Changing a minibinder against a bacterial XRE family regulator

The target is a bacterial transcriptional regulator of the XRE family.

Target sequence: MSNIKYLLGKRIKEIRLRRKYTQEKLAEMSNIEIPSLSNIENGKNYPNSETLLKISNALDVRPFELFMFDYYLPKEIMIEEMINLMQENEDLAQKMYKYFLCIK

Starting binder sequence: MRLTEEQYRRHRAIYARHLGISEEELEREERELLEEMGPELYARAVERGEDAAFREAFFSVLAARRA

Folding the sequences together gives this model.
């Protein structure tokens, strides 16, 4: 069952629970009906773009984060992102290098 | 992060190898999924300079579907 509705609903519920929000609270914050949120989380409905944006704003995440299901990025992509972040932030680079020395 | 056209093509090749499919098949699935997820979401990501991150999320969906 690789249905995007189901995966998205599961991801939204996961983030909501991490924020310690009830469905009632998230629905209120998103300005949507509680049954609508419930149907989205259970994979019964796919939210339109407007609703998805409202939910992402209420959860304080970017919309793309709702589609970051658990998986490992390809190594090449992961390394590229790490290099870019460290080049932009020397303090981060120093911390990551120190951590690397501890676990290598 | 904004992707240049060259970076986009390189990332596509990397993801295609990772998923074990041709780049042509990946492009087709990409178009279909973008329509399903809502093209407005991608437009917002580009506006914010987050199109690279959006594309990573996009490939996360494709990987999960194939698991």

All structures and binding effects here are model predictions, and experiments might show something different.

What does M37I/R44E, in the binder's second and third helices, do to the starting design?

Result: It is predicted to improve binding and becomes the incumbent. I37 keeps methionine's contacts with the target's I4 and F67 and its backbone hydrogen bond to Y46. E44 still touches the target's L53 and adds a salt bridge to R62, while binder E36 reaches the target's M1. Offering an acid to R62 plausibly helps, though neither change is tested alone.

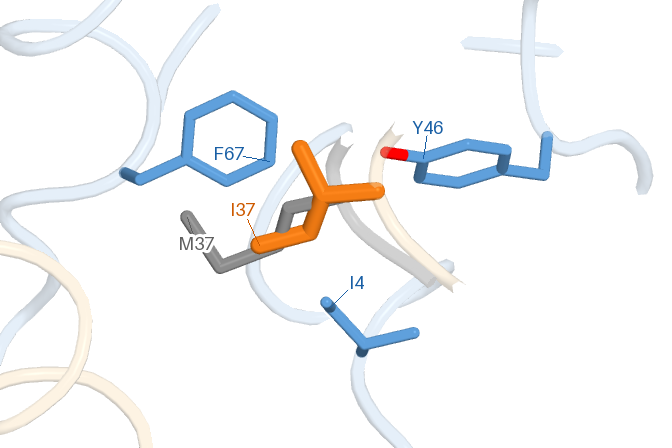
M37I beside the target's I4, Y46 and F67, with the old side chain gray, the new one orange and target residues blue. In every panel, a dashed line is a polar contact in that particular model; only those that persist from model to model count as bonds in the text.

How does E29F/S60K, in helices 2 and 4, compare with that incumbent?

Result: It comes out far behind in the prediction. Binder E29 has no lasting target contact, and S60 only grazes the target's F67, M68 and F69. The mutant cannot be placed reliably, so any explanation is tentative, but a long, charged lysine may not fit against this hydrophobic stretch.

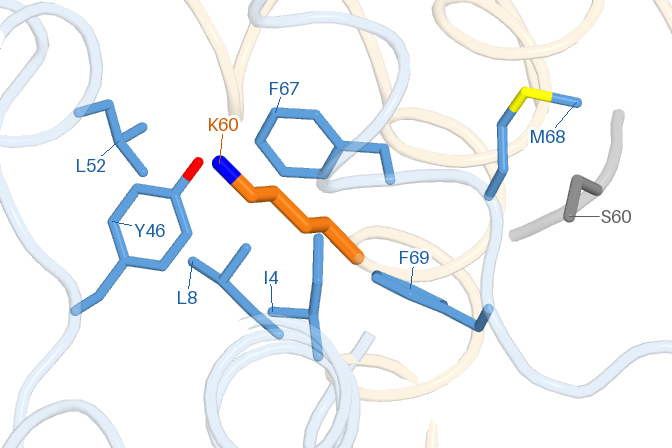
S60K laid onto the earlier pose, near the target's F67, M68 and F69.

What happens with Y15F/F54Q, which alters two of the binder's aromatic residues?

Result: The mutant is predicted to impair binding greatly, and its position on the target is uncertain. In the incumbent, Y15 in helix 1 rests against the target's P74 and I77, and F54 in helix 4 against F64. Y15F removes only a hydroxyl, whereas F54Q trades a ring for a polar amide, making it the likelier culprit.

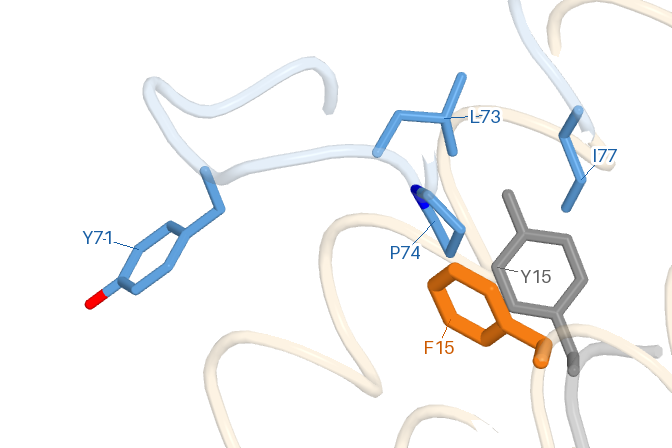
Y15F with the target's Y71, L73, P74 and I77.

What follows from E36Q/E44D, two conservative changes in helices 2 and 3?

Result: The pair comes out behind in the prediction, with no dependable binding arrangement. Q36 removes the charge from a residue touching the target's M1. D44 keeps its charge but is a carbon shorter, and may struggle to reach the target's R62 and L53 as glutamate does.

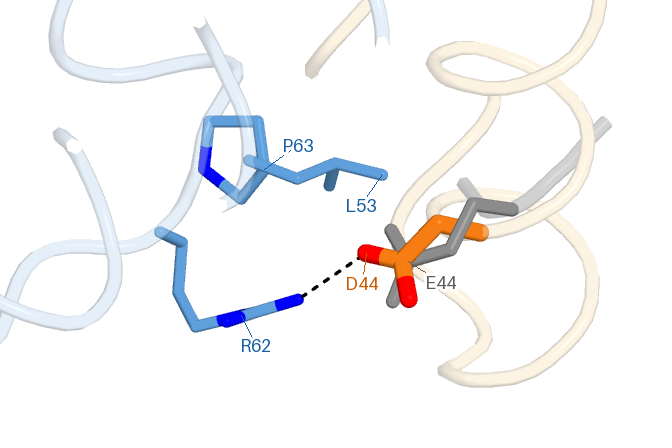
E44D near the target's L53, R62 and P63.

How does the binder fare with A53E/E56Q, both in helix 4?

Result: This mutant is predicted to improve binding and takes over as the incumbent. E53 keeps alanine's contact with the target's F64, although it lies near the like-charged E81. Where E56 only brushed the target's I77, Q56 lies against M68 and L73 and hydrogen-bonds to E81; a neutral amide may suit this greasy spot beside an acid. Binder E40 also gains a hydrogen bond to S49 and binder F59 meets Y71 and P74, while binder E44 leaves L53.

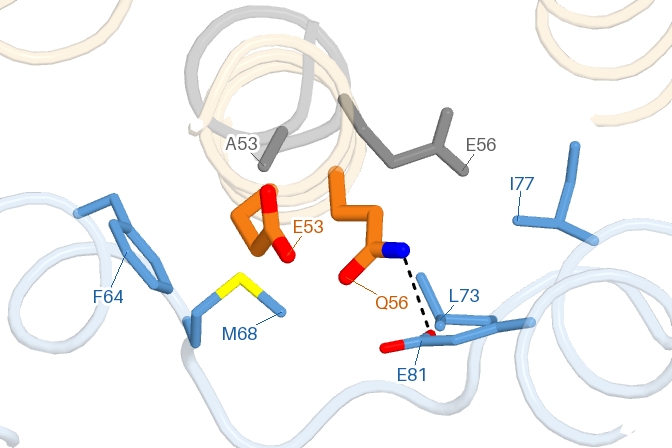
E56Q and A53E, with the old binder laid onto the new pose, among the target's F64, M68, L73, I77 and E81.

What is the effect of I14A/E53K, in helices 1 and 4?

Result: It is predicted to impair binding. I14 spans the target's P74, E76 and I77, but alanine reaches only I77. K53 still touches the target's F64 and removes the like-charge pairing with E81. Any benefit from that may be outweighed by the lost hydrophobic cover at position 14.

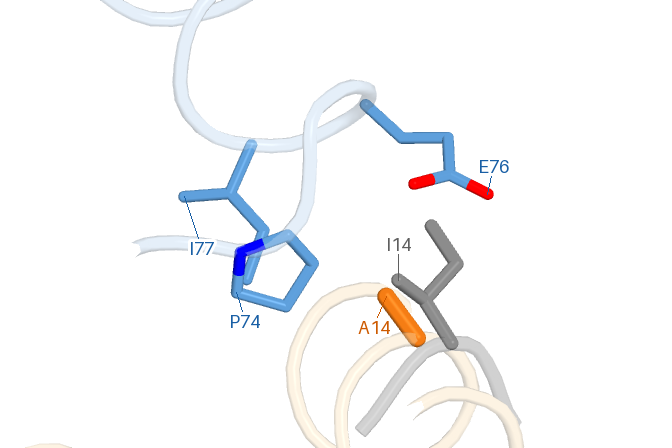
I14A beside the target's P74, E76 and I77.

Where does L41Q/S60R, in helices 3 and 4, stand against the incumbent?

Result: It comes out far behind in the prediction and finds no convincing placement. Binder L41 nestles among the target's S49, L52, L53 and P63, a mostly nonpolar patch that probably suits glutamine poorly. Binder S60 now hydrogen-bonds to the backbone of the target's F67 and F69, where arginine, like lysine earlier, may be too large.

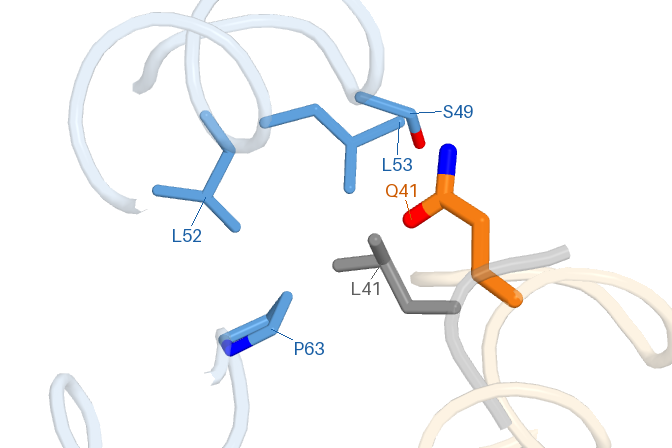
L41Q laid onto the earlier pose, among the target's S49, L52, L53 and P63.

What does L33V/E40K, in helices 2 and 3, do?

Result: The changes are predicted to impair binding. L33 lightly touches the target's I4, and the shorter valine loses steady contact. E40 sits against the target's S49 and hydrogen-bonds to it, while lysine merely skims it. A carboxylate readily accepts a bond from a hydroxyl, so that loss may contribute.

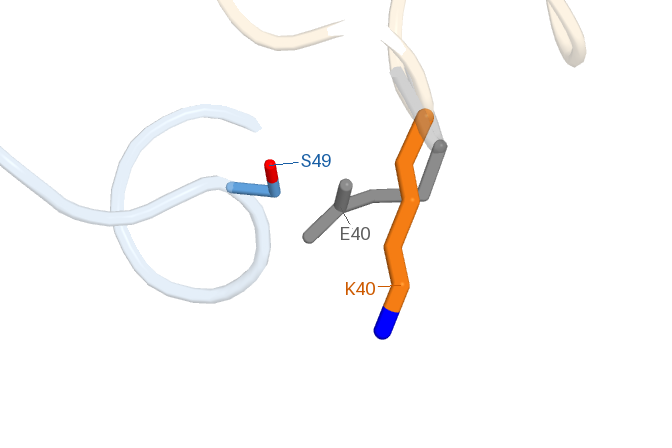
E40K next to the target's S49.

How does E53Q/A63E, within helix 4, turn out?

Result: It comes out behind in the prediction. Q53 stays on the target's F64 without a charge facing E81, but E63 gives up alanine's contact with Y71 and only grazes Y72. Binder E40 loses S49 and binder Q56 loses L73, despite new contacts with the target's F67, L53 and P63. Removing the apparent repulsion is again not enough.

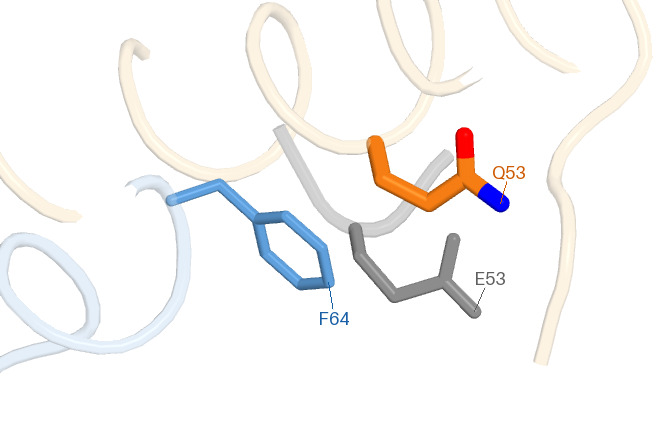
E53Q beside the target's F64.

What comes of Y15W/F59Q, in helices 1 and 4?

Result: This pair is predicted to impair binding. W15 adds the target's Y72 and L73 to tyrosine's contacts with P74 and I77. Q59, however, abandons phenylalanine's hold on Y71, L73 and P74, and binder E40 leaves S49 amid other shifts. The larger ring at 15 seems unable to compensate for losing the one at 59.

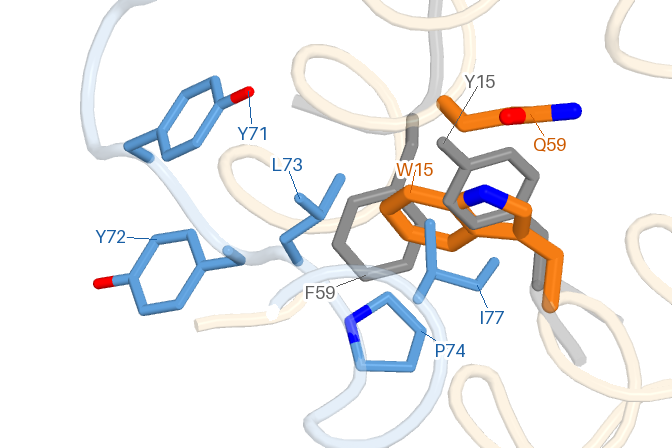
Y15W and F59Q around the target's Y71, Y72, L73, P74 and I77.

How does R48L/E53S, in helices 3 and 4, compare?

Result: It comes out far behind in the prediction. R48 lies against the target's R62 despite their shared charge, and leucine hardly reaches it. S53 retains the target's F64, while binder E36 loses M1 and binder F59 loses Y71. Both like-charge pairings disappear, so the lost packing may matter more, though it scarcely explains so large a drop.

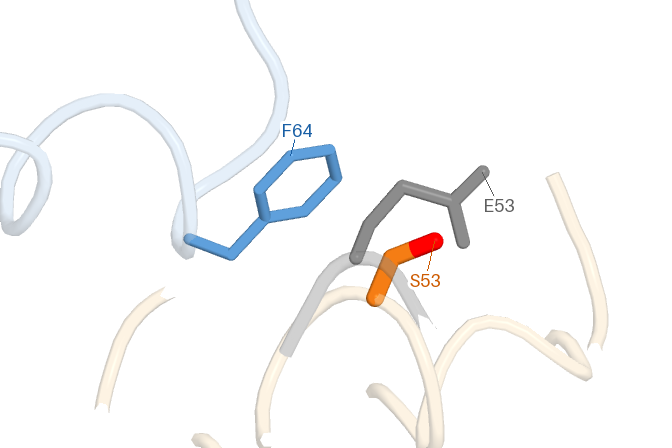
E53S beside the target's F64.

What happens with H18M/L41V, in helices 1 and 3?

Result: The mutant is predicted to impair binding severely. M18 touches the target's P74 just as histidine does. V41 keeps S49 and L52 but falls short of L53 and P63, which suggests that this target patch needs leucine's reach as well as its hydrophobicity. The binder's I14, E40 and F59 also lose interactions.

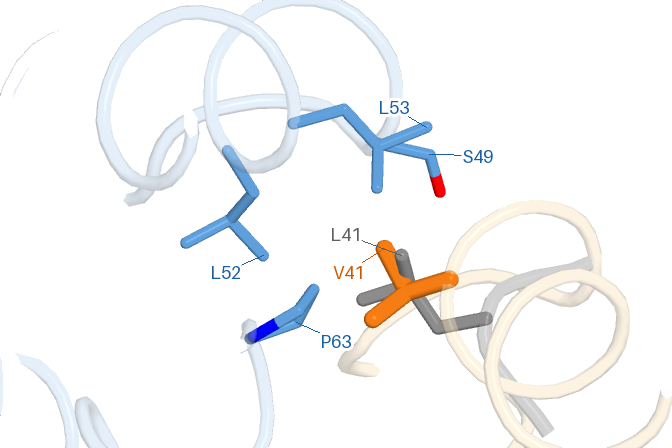
V41 in place of L41, among the target's S49, L52, L53 and P63.

What is the effect of R12L/F54W, in helices 1 and 4?

Result: It comes out far ahead in the prediction and becomes the incumbent. Neither residue at binder position 12 makes a lasting target contact. F54 touches only the target's F64, whereas W54 spreads across P63, F64 and F67; binder E50 stops packing against R62. The broader ring probably fills this hydrophobic surface better, although an indirect contribution from L12 cannot be excluded.

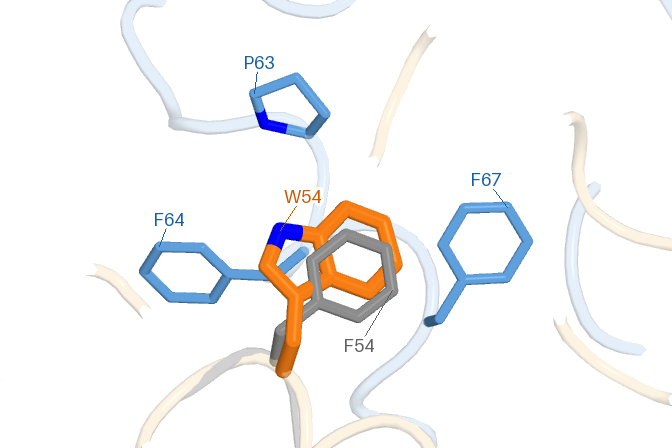
F54W against the target's P63, F64 and F67.

How does H11W/E53W, in helices 1 and 4, fare?

Result: It is predicted to impair binding. W11 preserves histidine's contact with the target's I77 and hydrogen bond to E80, and also leans on E80. W53 extends beyond the target's F64 to E81 and L85. Binder M1 and Q7 gain contacts too, while binder L41 loses P63. These mostly added contacts do not explain the decline.

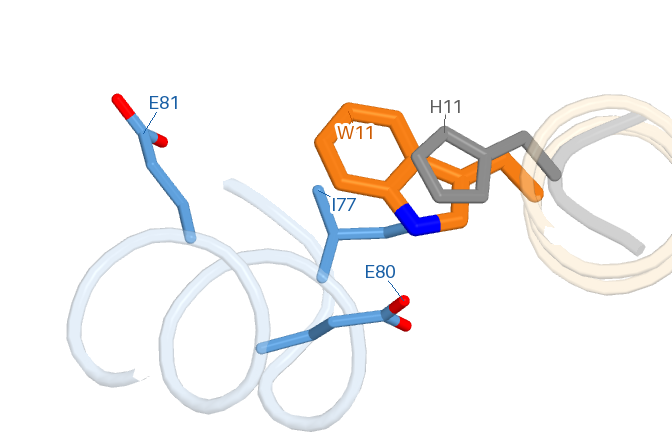
H11W near the target's I77, E80 and E81.

What follows from L33F/E36R, both in helix 2?

Result: The pair comes out far behind in the prediction. F33 settles against the target's I4 and F67, where leucine only brushed I4, and R36 moves from the target's M1 to Y46. Binder I37 loses both F67 and its backbone hydrogen bond to Y46, and binder E40 leaves S49. The bulkier newcomers may displace their neighbors.

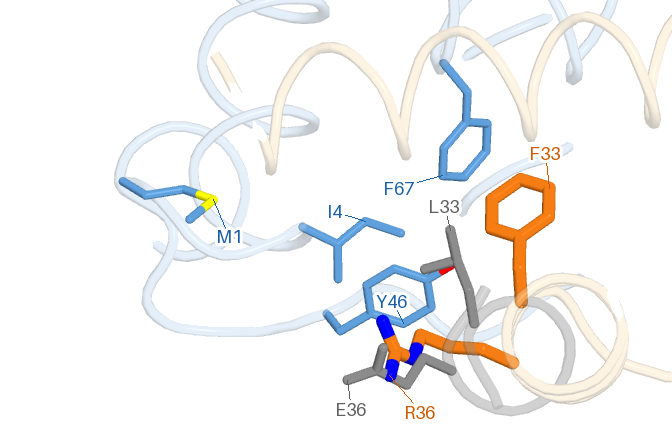
E36R and L33F with the target's M1, I4, Y46 and F67.

What does Q56A/S60A, in helix 4, do to the incumbent?

Result: It comes out about level in the prediction, and the incumbent stays. A56 keeps the target's M68 and L73 but loses the hydrogen bond to E81. A60 touches M68 and Y71 without serine's bonds to the target's backbone at F67 and F69. These bonds appear dispensable, so small size may be what counts at 60, and the earlier E56Q may owe more to shedding a charge than to gaining a bond.

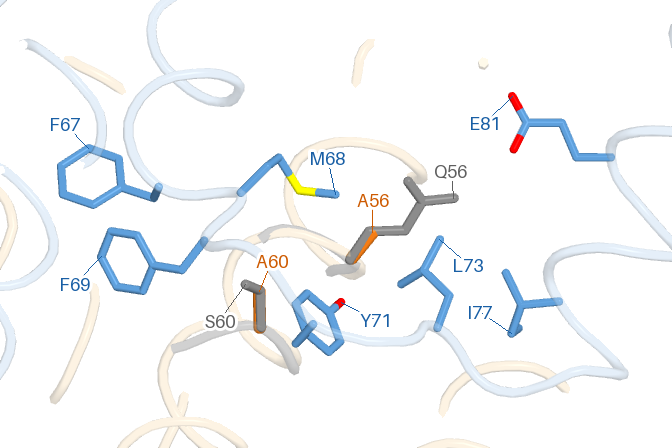
S60A and Q56A near the target's F67, M68, F69, Y71, L73 and E81.

Where does E36A/E53Y, in helices 2 and 4, stand?

Result: It is predicted to impair binding substantially. A36 loses the target's M1 and only skims Y46. Y53 keeps F64 and adds a hydrogen bond to the target's E81, while binder M1 reaches N84. The contacts hardly account for the size of the setback, although every mutant replacing E36 falls behind.

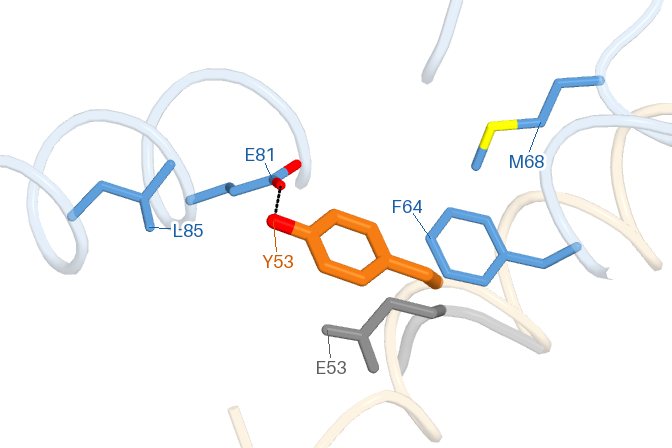
E53Y with the target's F64, M68, E81 and L85.

How does R48D/F59I, in helices 3 and 4, turn out?

Result: It comes out far behind in the prediction. D48 turns the like-charge contact with the target's R62 into a salt bridge. I59, however, loses phenylalanine's contacts with L73 and P74, and binder E40 slips off S49. As with glutamine at 59, losing the ring's reach may be costly, although arginine's packing at 48 could also matter.

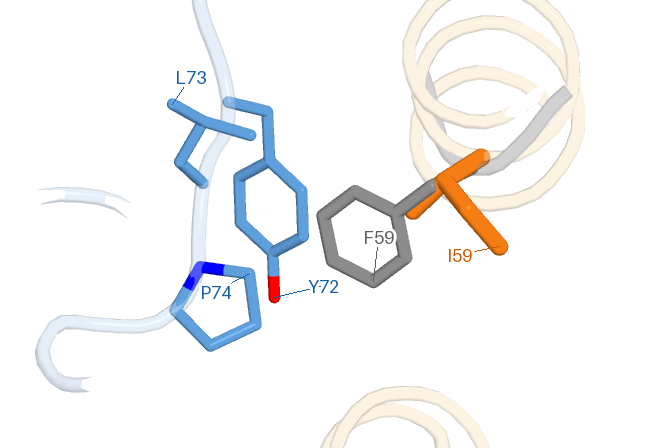
F59I beside the target's Y72, L73 and P74.

What happens with L41D/R65A, in helices 3 and 4?

Result: The mutant is predicted to impair binding greatly, and its placement is unreliable. Binder R65 only brushes the target's M1, N3 and I4, whereas L41 is surrounded by S49, L52, L53, P63 and F67. Putting a short, charged aspartate in that nonpolar pocket is the more likely cause.

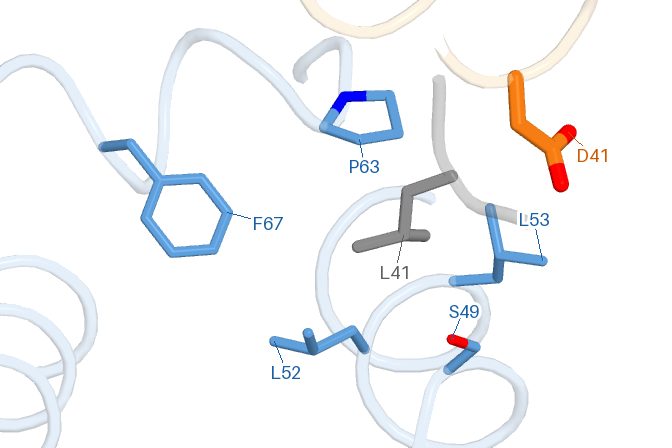
L41D laid onto the earlier pose, among the target's S49, L52, L53, P63 and F67.

The best design overall carries R12L/M37I/R44E/A53E/F54W/E56Q. It comes out far ahead of the start in the prediction, with a confidently modelled interface.

Final binder sequence: MRLTEEQYRRHLAIYARHLGISEEELEREERELLEEIGPELYAEAVERGEDAEWRQAFFSVLAARRA

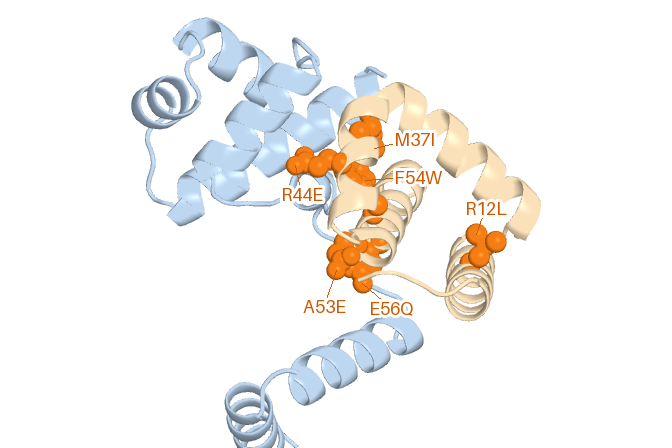
The final complex, with the target pale blue, the binder pale orange and side chains that differ from the start as orange spheres.

The predictions favor close hydrophobic cover of the target's L52, L53, P63, F64 and F67, using leucine at binder position 41 and tryptophan at 54, with I37, A57 and V61 alongside. They also favor covering the target's L73, P74 and I77 with the binder's I14, Y15 and F59. Position 60 appears to need a small side chain, serine or alanine, and 56 accepts neutral glutamine or alanine.

Around these patches, the favored design pairs binder E44 and E50 with the target's R62, and binder R10 and R17 with E80 and E76, though only position 44 is varied among these. It also keeps the binder's E36, E40, R48 and E53.

Since the changes come in pairs, individual blame remains an inference. The predictions nonetheless argue against polar or shorter residues at 41, losing the rings at 54 and 59, long basic residues at 60, and bulk that crowds I37. An extra contact or a relieved charge clash does not reliably improve predicted binding, especially when existing packing is lost.